Side-chain edits in a nanobody designed against a Thermanaerothrix HEPN domain protein

The nanobody covers a patch of helices and loops on a HEPN domain-containing protein from Thermanaerothrix, a surface on which several acidic side chains lie among aromatic residues, prolines and an arginine. All structures and binding outcomes described here are computed by a structure prediction model rather than measured.

Target sequence: MAFTPSTRAAIERELAQAEKARQAGNEGRARVCARRAVGLALRAFWDKDDLPQSSSVIPLLERLCEDPTLPETLRHTANHFLIRVTPDFRLPIEADLLAEARWLITELERLQKESTDENQTG

Starting nanobody sequence: QVQLVESGGGLVQAGGSLRLSCAASGRTKDILITGWFRQAPGKERDIVAAIRLSRGYIYYADSVKGRFTISRDNAKNTVYLQMNSLKPEDTAVYYCNARVNNGPSSRLSQSWGQGTQVTVSS

Backbone model:
Amino acid sequence: MAFTPSTRAAIERELAQAEKARQAGNEGRARVCARRAVGLALRAFWDKDDLPQSSSVIPLLERLCEDPTLPETLRHTANHFLIRVTPDFRLPIEADLLAEARWLITELERLQKESTDENQTG
Amino acid sequence: QVQLVESGGGLVQAGGSLRLSCAASGRTKDILITGWFRQAPGKERDIVAAIRLSRGYIYYADSVKGRFTISRDNAKNTVYLQMNSLKPEDTAVYYCNARVNNGPSSRLSQSWGQGTQVTVSS
């Protein structure tokens, strides 16, 4: 099942804010907006009963990284969103979190759609 | 708490088949992912297959794709591993694992079975 139109609109709004922040030279804000976009996608990806109680994106990312049924590349990319910035507010790795957010969100929607289309018998 | 009991292991000739069962009891409604791991003497415990129960996502390690099939019976709270075309390299103790949604923690708790020996002779 694809994301709902309202979910997709909220995701695109956060991604647009991330782009705007980047164009203004504010990479910290761009990363925050990118993480928010990923969080919206993850909440749409998991069933409601599977969601942690917290409103934070961190538990959602941790569950994604710990789920052995998901592709390794997806889990590796999600881990980049868990890496803490250094005390000088820089990522300790070379990662474009905005580009990775777009890829991750696309992959999550693809996986959800394929699962819904193929898995209808009990 | 969730308890897991494996069964179905044994000795089989190469090319043969076995079916492992993992019966869950306790708070089974909180199980999100069930999987099979194996450990040969002197080696690390490696994932074999896993199934995410709510959406039916399935993972297989490359070494078992096309030969092993993971499946579930929700009425019996049981997950199966059908192992066909067995090779001596498949010799190991096979463990069932459940990842359980268990409160406000960001991490899933894990439950492990006691293991069942599979021995494949040439």

Residues are numbered sequentially along each chain, not by an antibody scheme. In the starting model, CDR2 lies against target Phe45, Trp46, Asp47 and Asp50, while CDR3 follows the helix bearing target Pro59, Glu62, Arg63 and Glu66. Binder Ile33, Ile47, Ala50, Tyr59 and Arg99 gather around target Pro68. Each mutant is compared with the baseline, the best design up to that point.

With A50G+Y57I, computed binding goes down. Both edits are in CDR2, where Ala50 rests on target Pro68 and Tyr57 lies against target Phe45, Leu70, Leu111 and Ser115, hydrogen bonding to the backbone of Leu111 and Gln112. Smaller side chains probably give up some of this packing, but the mutant cannot be placed reliably enough to tell.

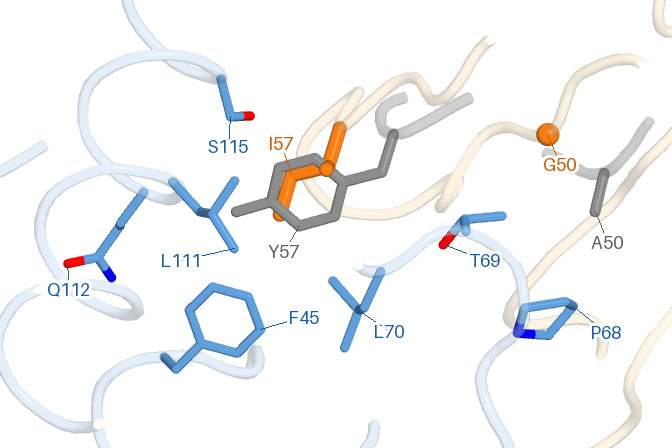
Y57I+A50G near target Phe45, Pro68, Leu70 and Leu111, with old side chains in gray, new ones in orange and target residues in blue. These views use one predicted model apiece and draw its polar contacts as dashes; the discussion ignores those that don't recur across predictions.

D30S+Y59G is a better predicted binder and becomes the baseline. Position 30 in CDR1 makes no stable contact as either residue. In CDR2, Tyr59 leans on target Pro68 and Thr69, which glycine only grazes. The contacts do not explain the gain, although they suggest that this ring is dispensable.

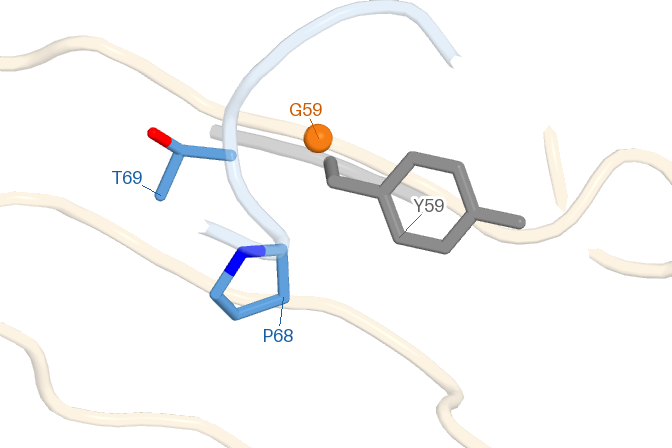
Y59G beside target Pro68 and Thr69.

Predicted affinity decreases sharply with R52F+Y57M. In the baseline, binder Arg52 lies on target Trp46 and forms salt bridges with Asp50 and Asp67, while binder Tyr57 contacts target Phe45, Gln112 and Ser115. The mutant has no dependable pose. Phenylalanine cannot pair with the carboxylates, a plausible cost, though the methionine may also contribute.

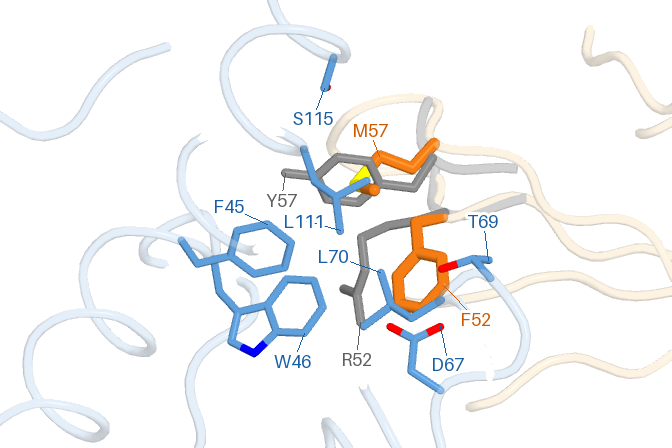
Y57M+R52F overlaid on the baseline pose, with target Phe45, Trp46, Asp67 and Ser115.

R55E+R107Y is a far poorer predicted binder. Arg55 in CDR2 pairs with target Asp47 and hydrogen bonds to the backbone of Phe45, and Arg107 in CDR3 pairs with target Glu66. The edits remove both positive charges and bring a negative one toward an acidic surface, which may be why no convincing complex emerges.

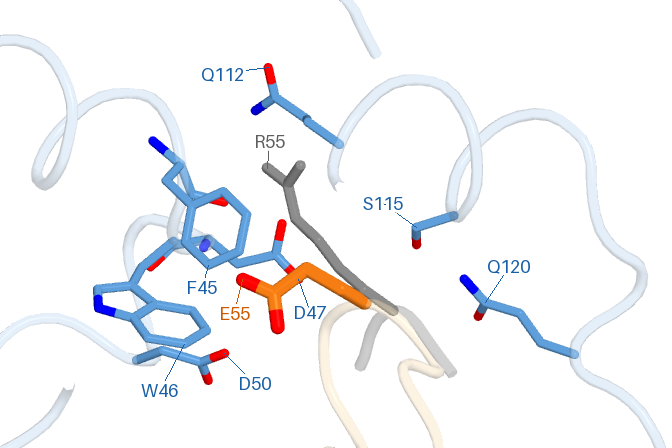
R55E overlaid on the baseline pose, near target Phe45, Trp46, Asp47 and Asp50.

For S105W+R107H, both in CDR3, computed binding goes down steeply. Ser105 only brushes target Arg63, so tryptophan adds considerable bulk at a light contact. Histidine, shorter than arginine and mostly neutral, is unlikely to keep the salt bridge to target Glu66. The mutant's placement is uncertain, and either edit could be responsible.

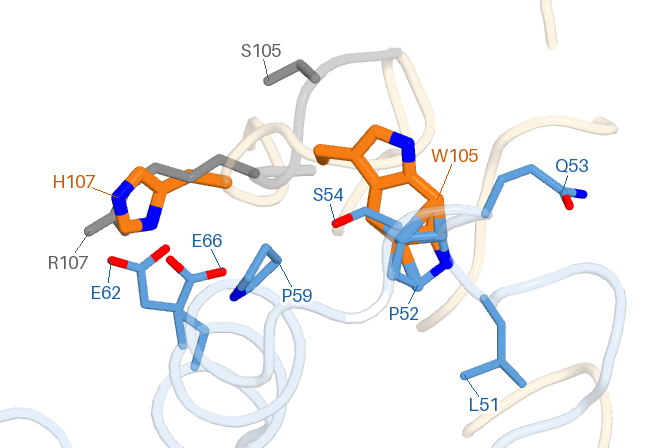
S105W+R107H with target Pro52, Pro59, Glu62 and Glu66.

G56D+R99D brings a large decrease in predicted affinity. Gly56 in CDR2 has no lasting contact, whereas Arg99 in CDR3 lies against target Pro68. Aspartate offers little hydrocarbon surface to a proline ring, and the added negative charges may be repelled by the acidic patch. No trustworthy pose is available to check either idea.

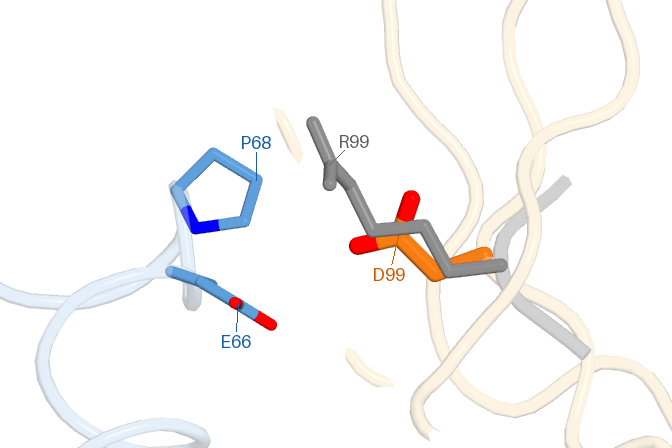
R99D beside target Glu66 and Pro68.

The CDR2 mutant A50Y+R55T is a much poorer predicted binder. Binder Ala50 sits directly against target Pro68, where a tyrosine may not fit, and threonine cannot reproduce the salt bridge from binder Arg55 to target Asp47. The model finds no clear binding mode, and this pair does not separate crowding from loss of charge.

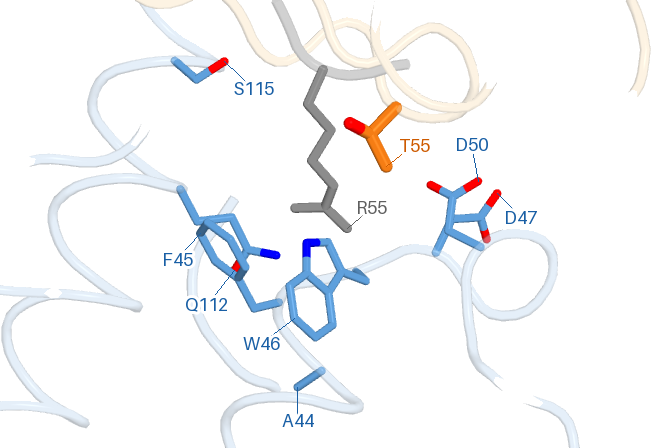
R55T near target Phe45, Trp46, Asp47 and Asp50.

Computed binding goes down markedly with R55I+I58L. Isoleucine at binder position 55 cannot make arginine's polar contacts with target Phe45 and Asp47. Binder Ile58 scarcely reaches target Thr69, so any effect of leucine there might act through the shape of CDR2. Without a reliable pose, the cause remains open.

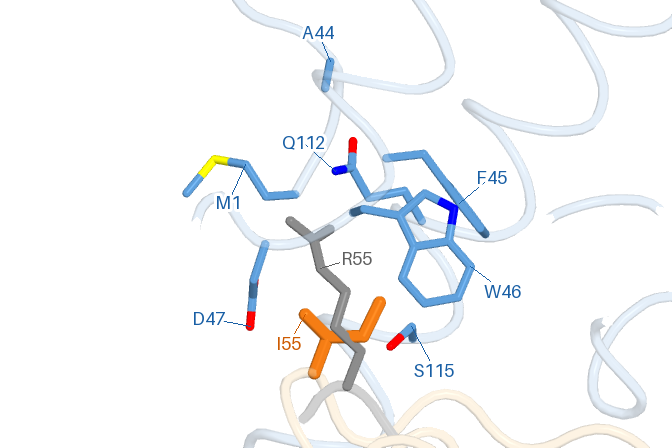
R55I with target Phe45, Trp46, Asp47 and Gln112.

With G56K+G59D, predicted affinity decreases greatly. Neither CDR2 glycine does much at the interface: Gly56 has no stable partner, and Gly59 just skims target Pro68 and Thr69. Lost contacts therefore do not explain the result, and the mutant is not placed with confidence. New side chains may disturb the loop or put charge where it is poorly accommodated.

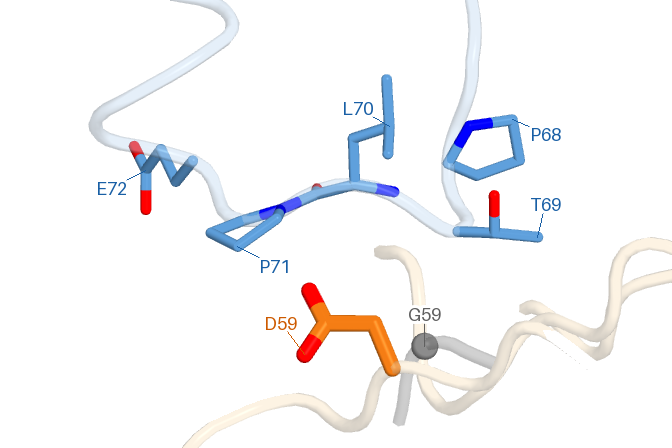
G59D alongside target Pro68, Thr69, Leu70, Pro71 and Glu72.

Y57R+L108Y increases predicted affinity, and both edits are carried forward. Binder Arg57 keeps the tyrosine's contact with target Phe45 and trades Gln112 and Ser115 for packing against Leu70, a salt bridge with Asp67 and a hydrogen bond to Thr69. In CDR3, Leu108 touches target Arg63, whereas the larger Tyr108 spans Arg63 and Glu66, and neighboring binder Arg107 also settles against Glu66. Both the added charge pairing and the broader cover of the helix could contribute.

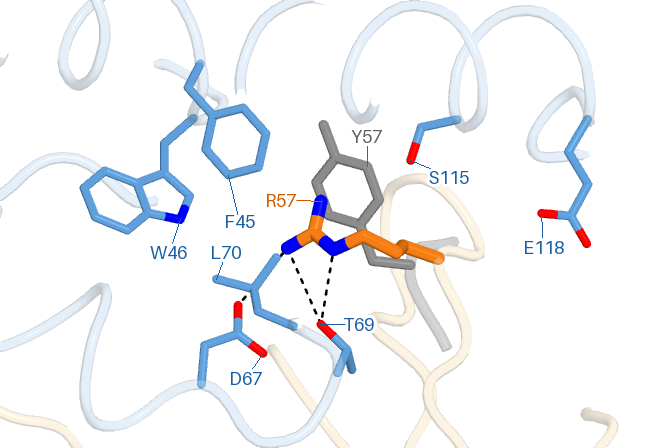
Y57R among target Phe45, Asp67, Thr69 and Leu70.

R52L+S54A is a poorer predicted binder than this new baseline. Binder Leu52 only glances off target Thr69, giving up arginine's packing on Trp46 and its salt bridges with Asp50 and Asp67. Binder Ala54 lacks the hydroxyl with which serine bonds to target Asp47, and binder Arg107 loses its packing against target Glu62. The decline most likely reflects carboxylates deprived of polar partners.

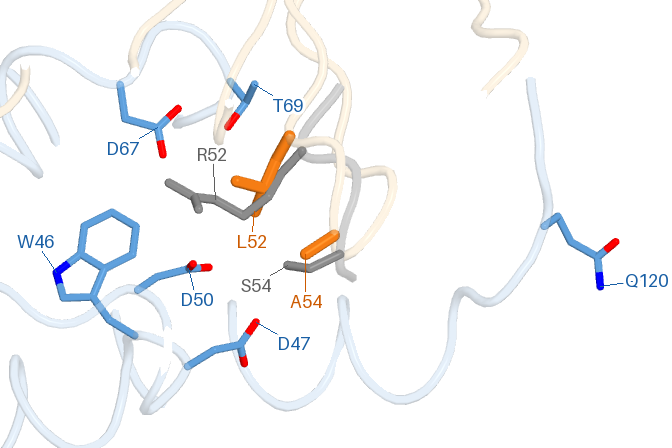
R52L+S54A with target Trp46, Asp47, Asp50, Asp67 and Thr69.

For I33R+G56S, computed binding goes down by a wide margin. Ile33 in CDR1 fits against target Asp67 and Pro68, while binder Gly56 makes only fleeting contact with target Glu118. Arginine might seem suited to the aspartate, but it replaces a compact hydrophobic group beside the proline. The mutant has no well-defined pose, and loss of glycine's flexibility is an alternative explanation.

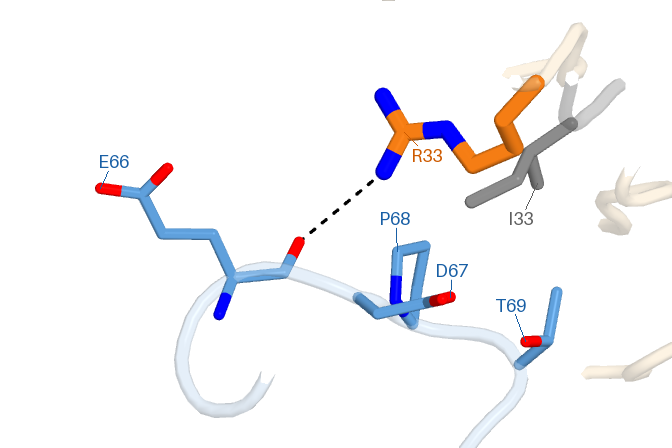
I33R next to target Glu66, Asp67, Pro68 and Thr69.

Computed binding goes up with L32V+R99Y+S106A, which becomes the baseline. In CDR1, Val32 keeps leucine's faint contact with target Asp50 but not that with Arg63. In CDR3, Tyr99 stays on target Pro68 without arginine's hydrogen bond to the Glu66 backbone, and Ala106 keeps a backbone hydrogen bond to target Arg63 while losing contact with Pro59. Elsewhere, binder Asn101 and Tyr108 gain hydrogen bonds to target Asp50, and the backbone of binder Gly103 gains one to target Arg63. Binder Ala50 and Tyr108 ease away from target Thr69 and Glu66, respectively. CDR3 seems to reseat itself, though no single edit can be credited.

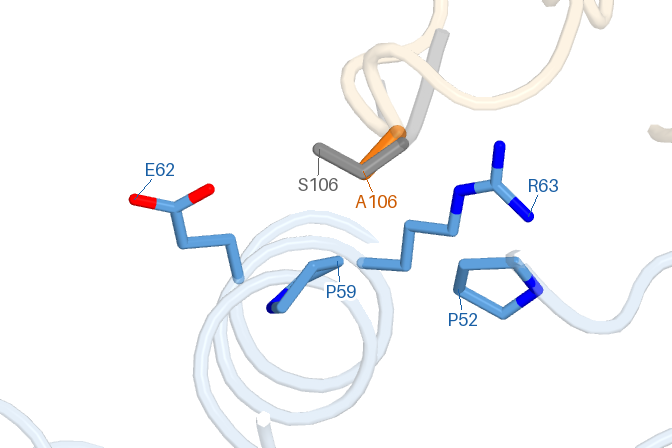
S106A near target Pro52, Pro59, Glu62 and Arg63.

R55T+N101P leaves predicted affinity about the same, and the baseline stands. Binder Thr55 exchanges arginine's contacts with target Phe45 and Asp47 for a backbone hydrogen bond to Asn119. In CDR3, Pro101 drops the hydrogen bond to target Asp50, Gly103 loses its bond to target Arg63, and Tyr108 no longer rests on target Asp50. The contacts do not explain why these losses cost so little, but Arg55 appears unnecessary in this background.

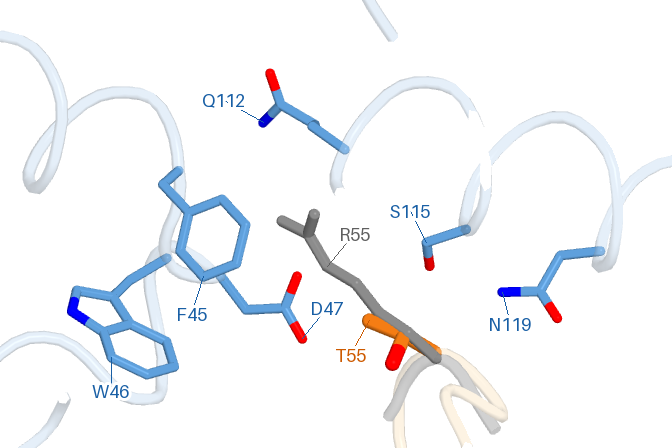
R55T with target Phe45, Asp47 and Asn119.

R57K+R107N makes a far poorer predicted binder. Binder Arg57 engages target Asp67, Thr69 and Leu70, and binder Arg107 now forms its salt bridge with target Glu62. Lysine keeps the charge but lacks arginine's flat, multiply hydrogen-bonding head, and asparagine is short and neutral. Either change could account for the drop, and the mutant's own contacts cannot be assigned reliably.

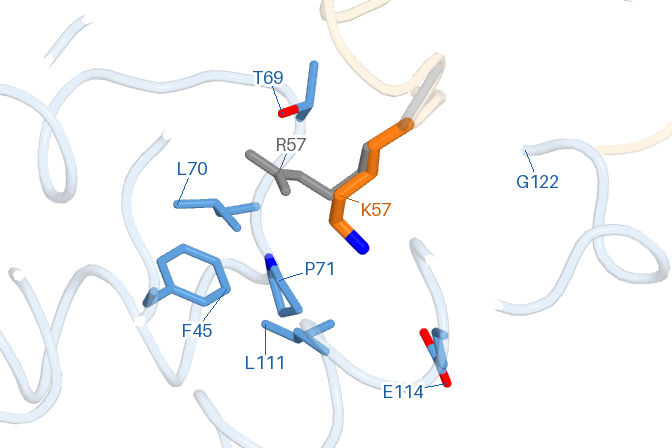
R57K overlaid on the baseline pose, near target Phe45, Thr69 and Leu70.

Predicted affinity increases with R55T+G103P, and both edits join the baseline. Neither new residue holds a steady contact, so the bonds from binder Arg55 to target Phe45 and Asp47 disappear, as does that from binder Gly103 to target Arg63. Binder Tyr108 regains its packing against target Glu66. Proline may stiffen CDR3 in a favorable shape, but the contacts alone do not establish this, and neither edit is tested by itself.

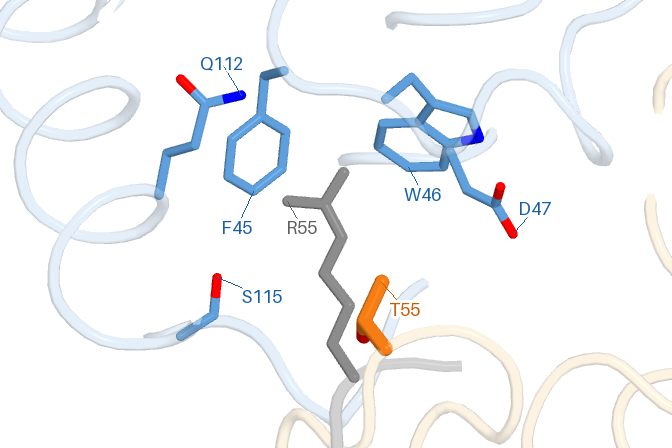
R55T beside target Phe45, Trp46 and Asp47.

With L53S+G56T in CDR2, computed binding goes down. Position 53 has no stable contact before or after, and Thr56 adds only a light touch on target Ser115 and Asn119. The interface offers no clear explanation, although a beta-branched residue in place of glycine could strain the loop.

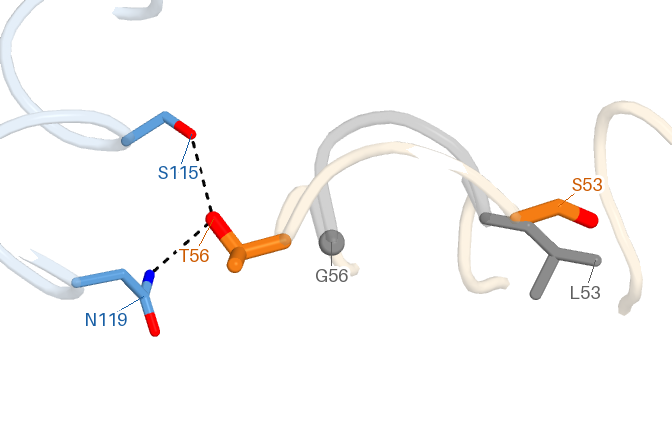
G56T+L53S with target Ser115 and Asn119.

The CDR3 mutant N101Q+S105A is a poorer predicted binder. Binder Asn101 hydrogen bonds to both target Asp50 and Arg63, whereas the longer glutamine bonds to the side chain and backbone of Asp50 and lets go of Arg63. Binder position 105 hardly meets Arg63 as either residue, so the lost link is the more visible candidate for the decline.

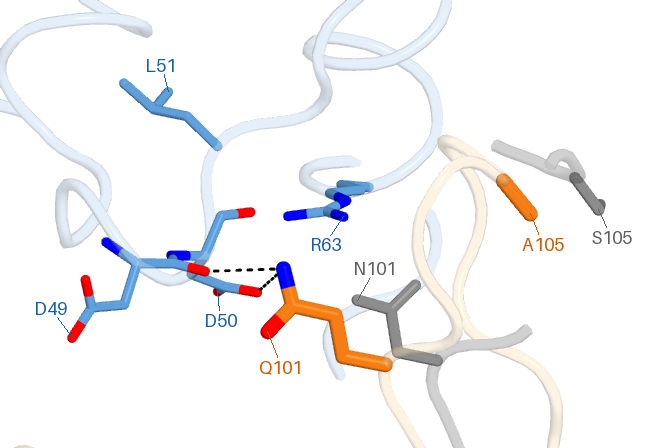
N101Q+S105A near target Asp49, Asp50, Leu51 and Arg63.

The best design overall carries D30S+L32V+R55T+Y57R+Y59G+R99Y+G103P+S106A+L108Y. It is a far better predicted binder than the starting nanobody, and its interface is modelled with moderate confidence.

Final nanobody sequence: QVQLVESGGGLVQAGGSLRLSCAASGRTKSIVITGWFRQAPGKERDIVAAIRLSTGRIGYADSVKGRFTISRDNAKNTVYLQMNSLKPEDTAVYYCNAYVNNPPSARYSQSWGQGTQVTVSS

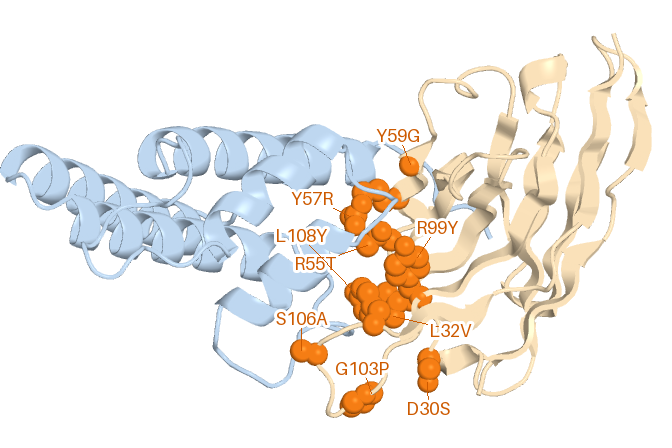
The whole final complex, with the target in pale blue, the binder in pale orange and side chains that differ from the start as orange spheres.

The predictions favor a binder that surrounds target Pro68 with nonpolar surface and supplies partners for the nearby carboxylates. Binder Ile33, framework Ile47, a small Ala50 and Tyr99 enclose the proline. Arginine suits binder position 52, where it covers target Trp46 and pairs with Asp50 and Asp67; position 57, where it reaches target Asp67, Thr69 and Leu70; and position 107, beside target Glu62. Short polar side chains suit binder positions 54 and 101, with serine bonding to target Asp47 and asparagine linking target Asp50 and Arg63. Binder Tyr108 lays its ring over target Arg63 and Glu66 and hydrogen bonds to Asp50, while binder Ala106 offers its backbone to target Arg63 and, in the final model, touches Pro59.

The predictions disfavor mutants that add acidic residues, put bulky or charged groups at binder positions 33 and 50, or replace Arg52, Arg107 or Gly56, although each of these lessons comes from combined edits. Not every modelled contact needs preserving: binder Tyr59 can be given up, and so can Arg55 in a suitable background, while predicted affinity increases.